A minibinder on the helical surface of an archaeal NAD(+) synthetase

The binder covered a mostly helical surface of the NH(3)-dependent NAD(+) synthetase from Candidatus Bathyarchaeota archaeon, where nonpolar side chains lay among charged ones. All structures and binding effects described here were computed, and none was measured.

The target sequence was: MRLKEDLLKLENPFETIECIEHFLRDYVKKTSVEGLVLGMSGGLDSSVAAALCSRAFRDPSKVLGLCMPEGETYNEKNIRDAERVADMFGLEFRIIDVTPMVQVFCKSLNIEKVSKVVQGNLKTRVRAVTLYWYSNSLNRLVVGTTDKSELMLG

The starting minibinder had 63 residues: MSALERILERYERHLGAPPEEMRRVRVESRRDLIDAMREKFGPAALEDDFPGASDPAARGSFS

Predicted complex (target, then binder):
Amino acid sequence: MRLKEDLLKLENPFETIECIEHFLRDYVKKTSVEGLVLGMSGGLDSSVAAALCSRAFRDPSKVLGLCMPEGETYNEKNIRDAERVADMFGLEFRIIDVTPMVQVFCKSLNIEKVSKVVQGNLKTRVRAVTLYWYSNSLNRLVVGTTDKSELMLG
Amino acid sequence: MSALERILERYERHLGAPPEEMRRVRVESRRDLIDAMREKFGPAALEDDFPGASDPAARGSFS
């Protein structure tokens, strides 16, 4: 089931935020999951998501923030800012370098020349696999922070 | 300086303060993050997406 991304476009933004928080609390109770997992890029969007997720449980450390750098995409500031946000809201934080995973795909598929768009798509899918591995292994729901196709719980 | 950087720096200036003060600053930081997102969301070029329009390299699937 996908979270409706349009909830933040309601005429009363404060009601929209409260609705999202209540939805998350109700959903975690109904599904008996042990926490949440989200990607943290060090940007504003993932930071807002971390803040909202931190209110889903009495213990915000049940929310796992994953920073997934790749050699060309993240810089040290983005990683540090992601960690600073996790610290501010009491989230569990892990850094998972996805560079070797991307490299294995490229080598295994014998990819010699690919566009930046194709490379970006691969990196996106590697990060998604990593997120859902933690979701399944920890019994936690994935919360997306980008577009409507990735704003899914579970 | 980005809104996120300003919020983080303000929060960190209060590190070491009494627990009650830290709770207040955290509540303010959360509110300011949400307000910054609403400001970004409010521009006329609104998309149907959750705030934080997609990274072009991610084809809009992840931030």
């Amino acid at each position: 089931m996908r979270l409706k991304e349009d909830l933040l476009k309601l005429e009363n933004p404060f009601e929209t935020i409260e609705c999202i928080e209540h939805f998350l609390r109700d959903y975690v109770k109904k599904t008996s999951v042990e926490g949440l997992v989200l990607g943290m890029s060090g940007g504003l969007d993932s930071s807002v998501a971390a803040a909202l997720c931190s209110r889903a449980f009495r213990d915000p450390s049940k929310v796992l923030g994953l920073c997934m750098p790749e050699g060309e995409t993240y810089n040290e500031k983005n990683i540090r800012d992601a960690e600073r946000v996790a610290d501010m809201f009491g989230l569990e934080f892990r850094i998972i370098d996805v560079t070797p995973m991307v490299q294995v795909f490229c080598k295994s598929l014998n990819i010699e020349k690919v566009s930046k768009v194709v490379q970006g798509n691969l990196k996106t899918r590697v990060r998604a696999v990593t997120l859902y591995w933690y979701s399944n292994s920890l019994n936690r729901l994935v919360v997306g922070t980008t577009d409507k196709s990735e704003l899914m719980l579970g | 300086m980005s809104a996120l950087e300003r919020i983080l720096e303000r929060y960190e200036r209060h590190l070491g303060a009494p627990p009650e003060e830290m709770r207040r600053v955290r509540v303010e930081s959360r509110r300011d993050l949400i307000d910054a997102m609403r400001e970004k969301f409010g521009p006329a070029a609104l998309e149907d997406d959750f705030p934080g329009a997609s990274d072009p390299a991610a084809r809009g699937s992840f931030s």

Its first helix lay against target D81, R84, V85 and M88, and its second reached target I17, L44, V48 and F89. Each variant was built from, and compared with, the best design so far, called the template.

The first edit, D49→W, replaced a third-helix aspartate that had no steady target contact. The variant scored far below the template and could not be placed reliably. The indole may have been too bulky, although no contacts confirmed this.

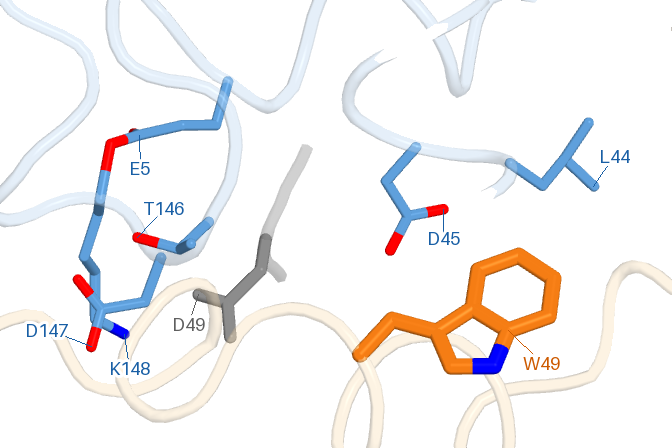
D49→W is overlaid on the template's pose, with the old side chain gray, the new one orange and target residues, including D45 and T146, blue. Each close-up shows one of several predicted models, with close polar atoms joined by dashes; the text goes by what most predictions agree on, which may be fewer bonds.

In the first helix, L4→M changed a leucine resting on target G43. The predicted loss was large, and the binding mode became uncertain. Branched leucine perhaps fitted this loop better than flexible methionine.

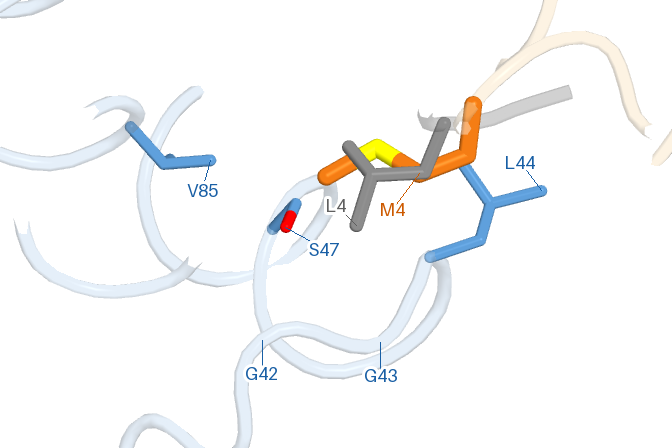
L4→M is shown with target G42, G43 and L44.

A36→Q lengthened a second-helix side chain that touched target L44. The modelled interaction became much weaker, with no dependable arrangement of the chains. A close nonpolar contact probably left little room for a polar amide.

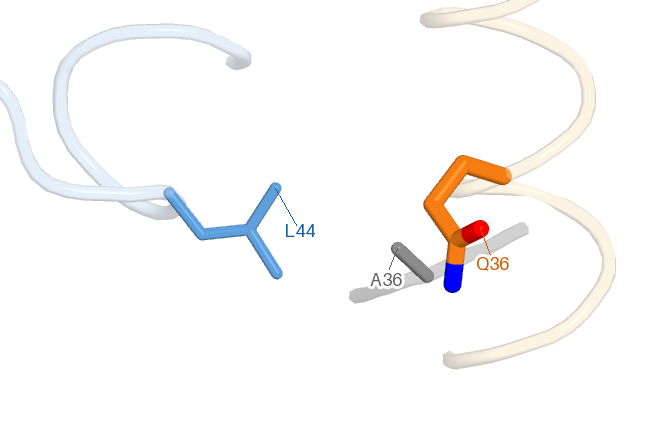
A36→Q appears beside target L44.

R26→F and S63→Q came together. Binder R26, in the second helix, hydrogen-bonded to the backbone of target M88 and leaned on F89, while the terminal serine grazed target T145. The variant was far inferior by the score, its placement unresolved. Phenylalanine could not supply that hydrogen bond, but neither edit was tested alone.

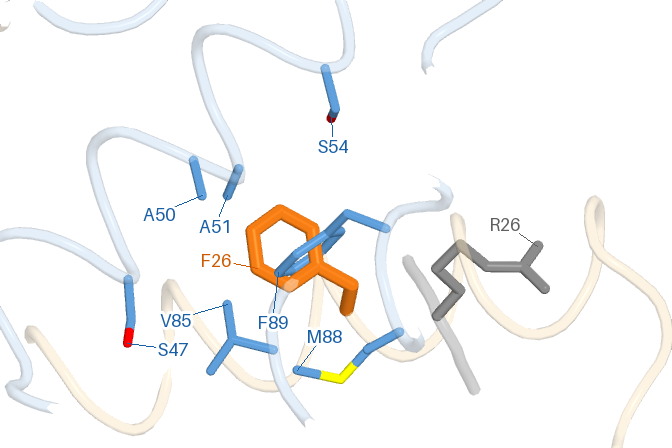
R26→F is overlaid on the template's pose near target M88 and F89.

E9→L removed a first-helix glutamate in marginal contact with target R84. This variant was predicted to bind much worse and gave no trustworthy complex. So slight a contact did not explain the loss, though charge attraction may have mattered.

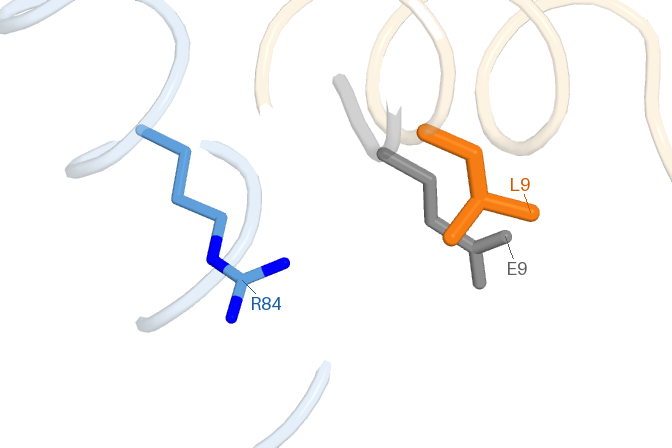
E9→L is shown with target R84.

Next, I34→Q replaced a second-helix isoleucine lying against target I17, and S63→K replaced the serine near target T145. Together they scored far below the template, without a settled orientation. Loss of a hydrophobic contact was plausible, but the lysine's effect could not be separated.

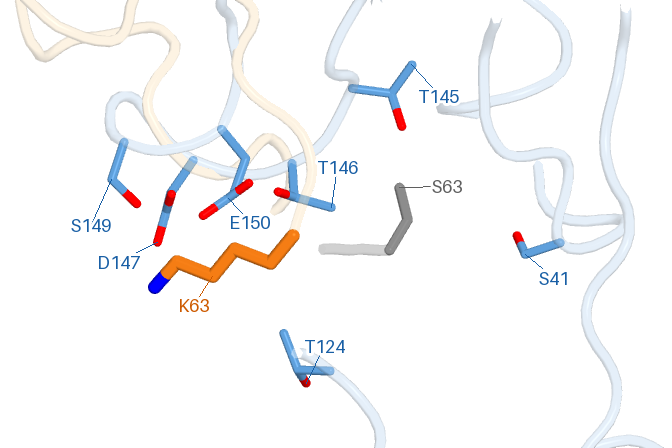
S63→K is overlaid on the template's pose near target T145, T146 and D147.

L33→A shortened a second-helix leucine that met target S47 and F89. A large predicted loss followed, leaving the binder's position in doubt. Alanine was probably too small to fill the vacated space.

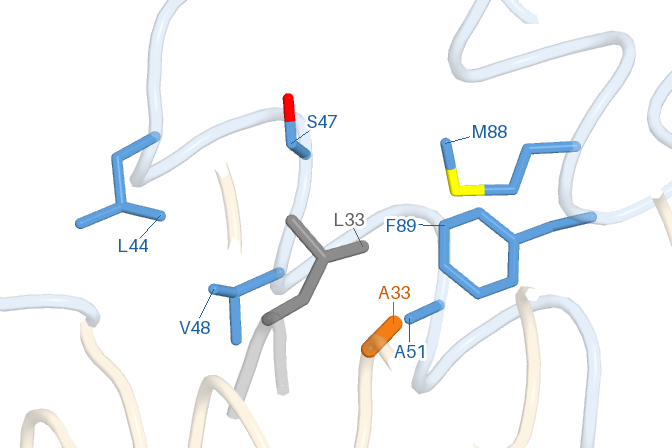
L33→A appears with target S47, V48 and F89.

One turn along, M37→L changed a methionine touching target L44 and V48. The variant was predicted to bind better and became the template. Leucine kept both partners and added target D45, while the binder shifted and its I7 met target M88. The more compact side chain may have let the helices seat better.

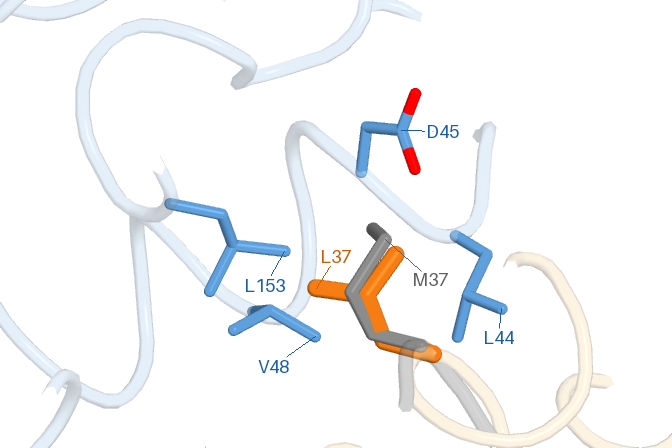
M37→L is shown with target L44, D45 and V48.

The same helix then received R38→L and F41→K. The arginine had rested on target P13 and F14, whereas the phenylalanine had no consistent partner. The modelled interaction grew stronger, and both edits were carried forward. Binder L38 retained target P13, and K41 formed a salt bridge with target D45. In the shifted complex, binder D49 also touched target T145 and hydrogen-bonded to the T146 backbone. The new charge pair was a likely contributor, but credit could not be divided between the edits.

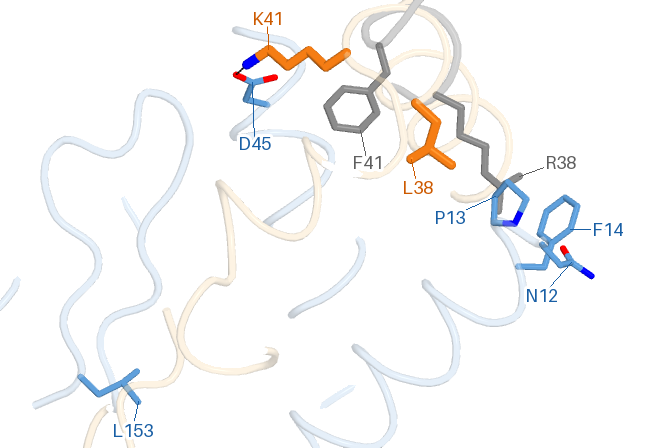
R38→L and F41→K appear with target P13, F14 and D45.

L8→H was paired with S54→G. The first-helix leucine sat among target D81, R84, V85 and M88, and the loop serine made no lasting contact. The pair was inferior by the score. Histidine kept only D81 and R84, and the binder moved, gaining some contacts but losing others, including the salt bridge from its E5 to target K77. Poorer nonpolar packing may have been responsible, as may a looser loop.

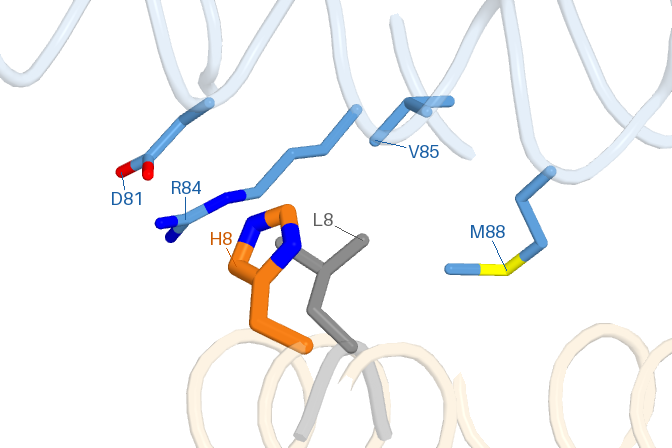
L8→H is shown with target D81, R84, V85 and M88.

R31→S trimmed a second-helix arginine lying on target F14. It scored about level with the template and was not retained. The binder shifted and serine only brushed F14, suggesting that this contact contributed little.

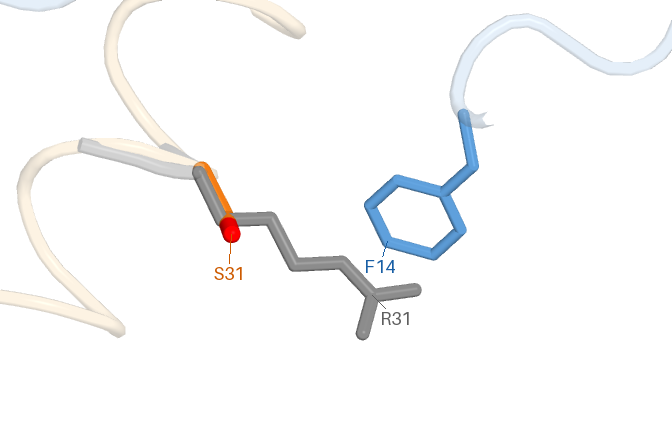
R31→S appears beside target F14.

D49→L replaced the aspartate that now touched target T145, bonded to the T146 backbone and lay near the like charge of D45. The result was a predicted gain, and this variant became the template. Leucine nestled against target D45, V48 and T145, although the hydrogen bond disappeared and binder F50 lost target V143. Relief of repulsion and added packing probably outweighed those costs. Tryptophan had also removed the charge, on an earlier template, so size and shape seemed to matter too.

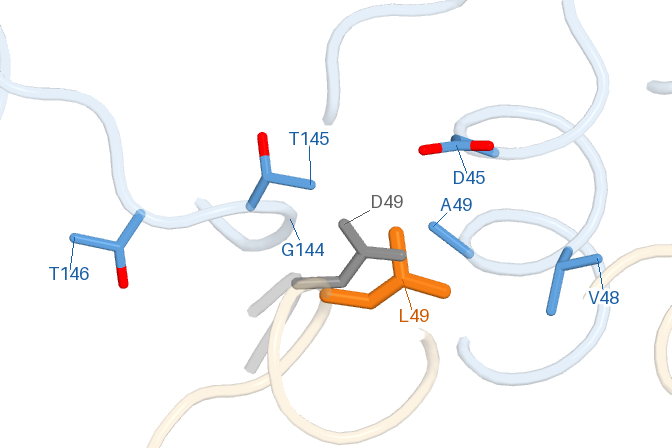
D49→L is shown with target D45, V48 and T145.

Y11→M and E12→F altered first-helix neighbors, a tyrosine against target M88 and a glutamate salt-bridged to target R84. Predicted binding was much worse, and no reliable complex emerged. Losing the ring, the charge pair or both could have accounted for it.

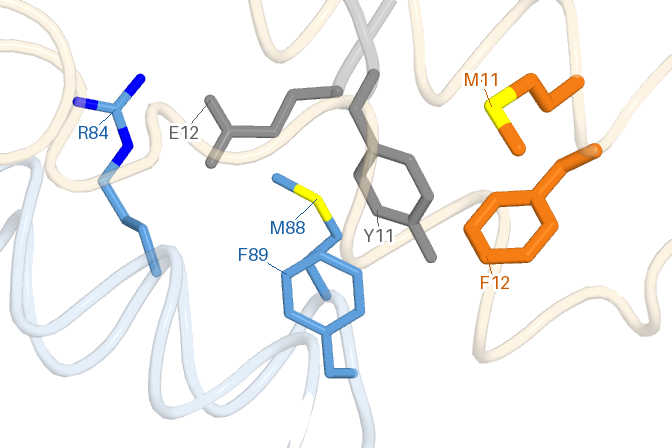
Y11→M and E12→F are overlaid on the template's pose near target R84 and M88.

S54→M enlarged the binder's loop serine, which by then skimmed target C19. The modelled interaction was essentially as strong as before, and the template stayed. Methionine reached target T16 and C19, and binder E5 gained a salt bridge to target R84, but the added contacts brought no evident advantage.

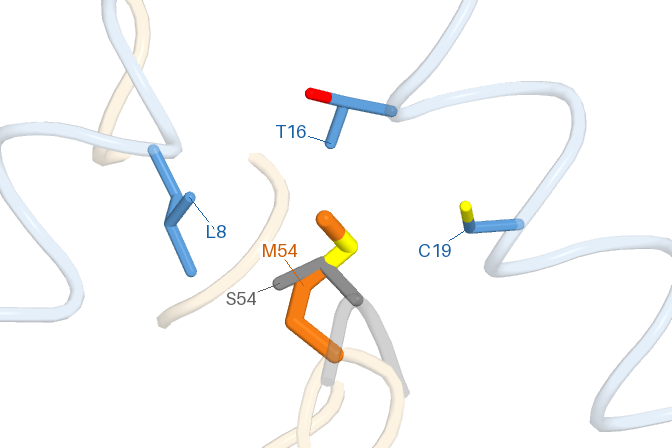
S54→M appears with target T16 and C19.

R30→W replaced a second-helix arginine that hydrogen-bonded to target S54 and the A51 backbone, and touched F89 and the similarly charged R55. The variant scored on a par with the template and was set aside. Tryptophan kept the backbone bond and contacted target I17, A51, L52, R55 and F89. Wider packing and less repulsion may have balanced the lost bond to serine.

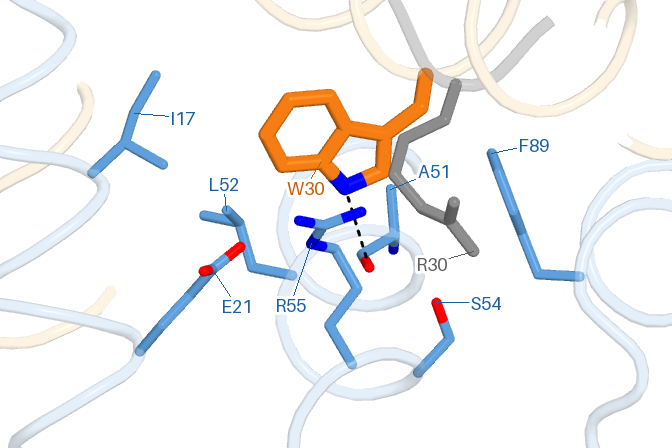
R30→W is shown with target I17, A51, R55 and F89.

In the fourth helix, F62→K removed a ring resting on target Y27. There was no clear predicted gain or loss, so phenylalanine remained. Lysine found no regular partner, implying that the aromatic contact was dispensable.

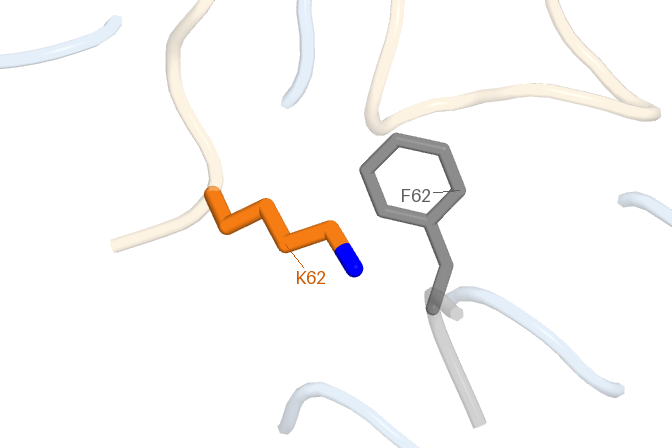
F62→K is shown with the template overlaid on the new pose and no target residue close enough to draw.

R59→P, in the same helix, replaced an arginine lightly touching target C19. Predicted binding hardly changed, and the edit was not kept. Proline made no persistent contact, while the binder shifted and its F50 regained target V143. The position was probably peripheral.

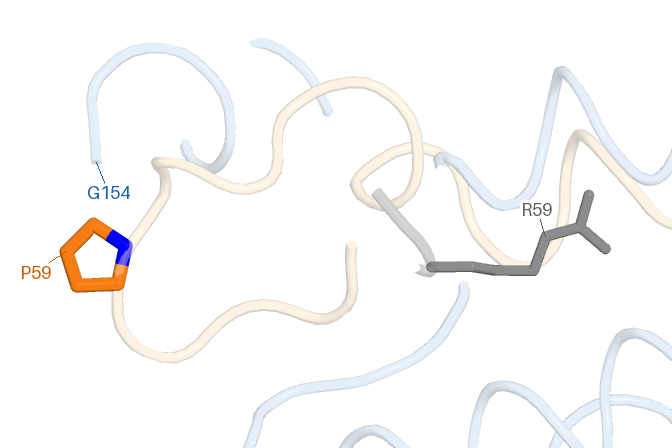
R59→P appears near target G154, with the template overlaid on the new pose.

The best design overall carried M37→L, R38→L, F41→K and D49→L. It scored far above the starting design, and its interface was predicted with confidence.

Its sequence was: MSALERILERYERHLGAPPEEMRRVRVESRRDLIDALLEKKGPAALEDLFPGASDPAARGSFS

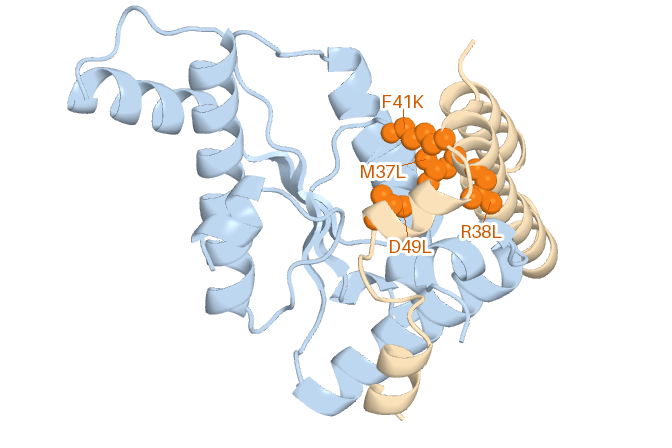
The final complex shows the target in pale blue and the binder in pale orange, with side chains changed from the start as orange spheres.

The predictions favored a binder with closely fitted nonpolar side chains, bordered by complementary charges. Around target L44, D45 and V48, this meant small A36, leucines at binder positions 37 and 49, and K41 opposite the aspartate, tested only together with L38. On the neighboring surface, binder L4 covered target G43, L8 and Y11 covered M88, L33 met F89, and I34 met I17. Binder E5 and E12 paired with target K77 and R84, and binder R26 donated a hydrogen bond to the M88 backbone. Binder F50, never edited, lay among target I20, L24, A49, L52 and C53.

The predictions argued against shrinking binder L33, or placing methionine at 4, leucine at 9, glutamine at 36 or tryptophan at 49. The case for preserving binder L8, Y11, E12, R26 and I34 rested on paired edits and was less certain. Binder positions 30, 31, 54, 59 and 62 each tolerated a single substitution, and extra contacts alone did not ensure a predicted gain.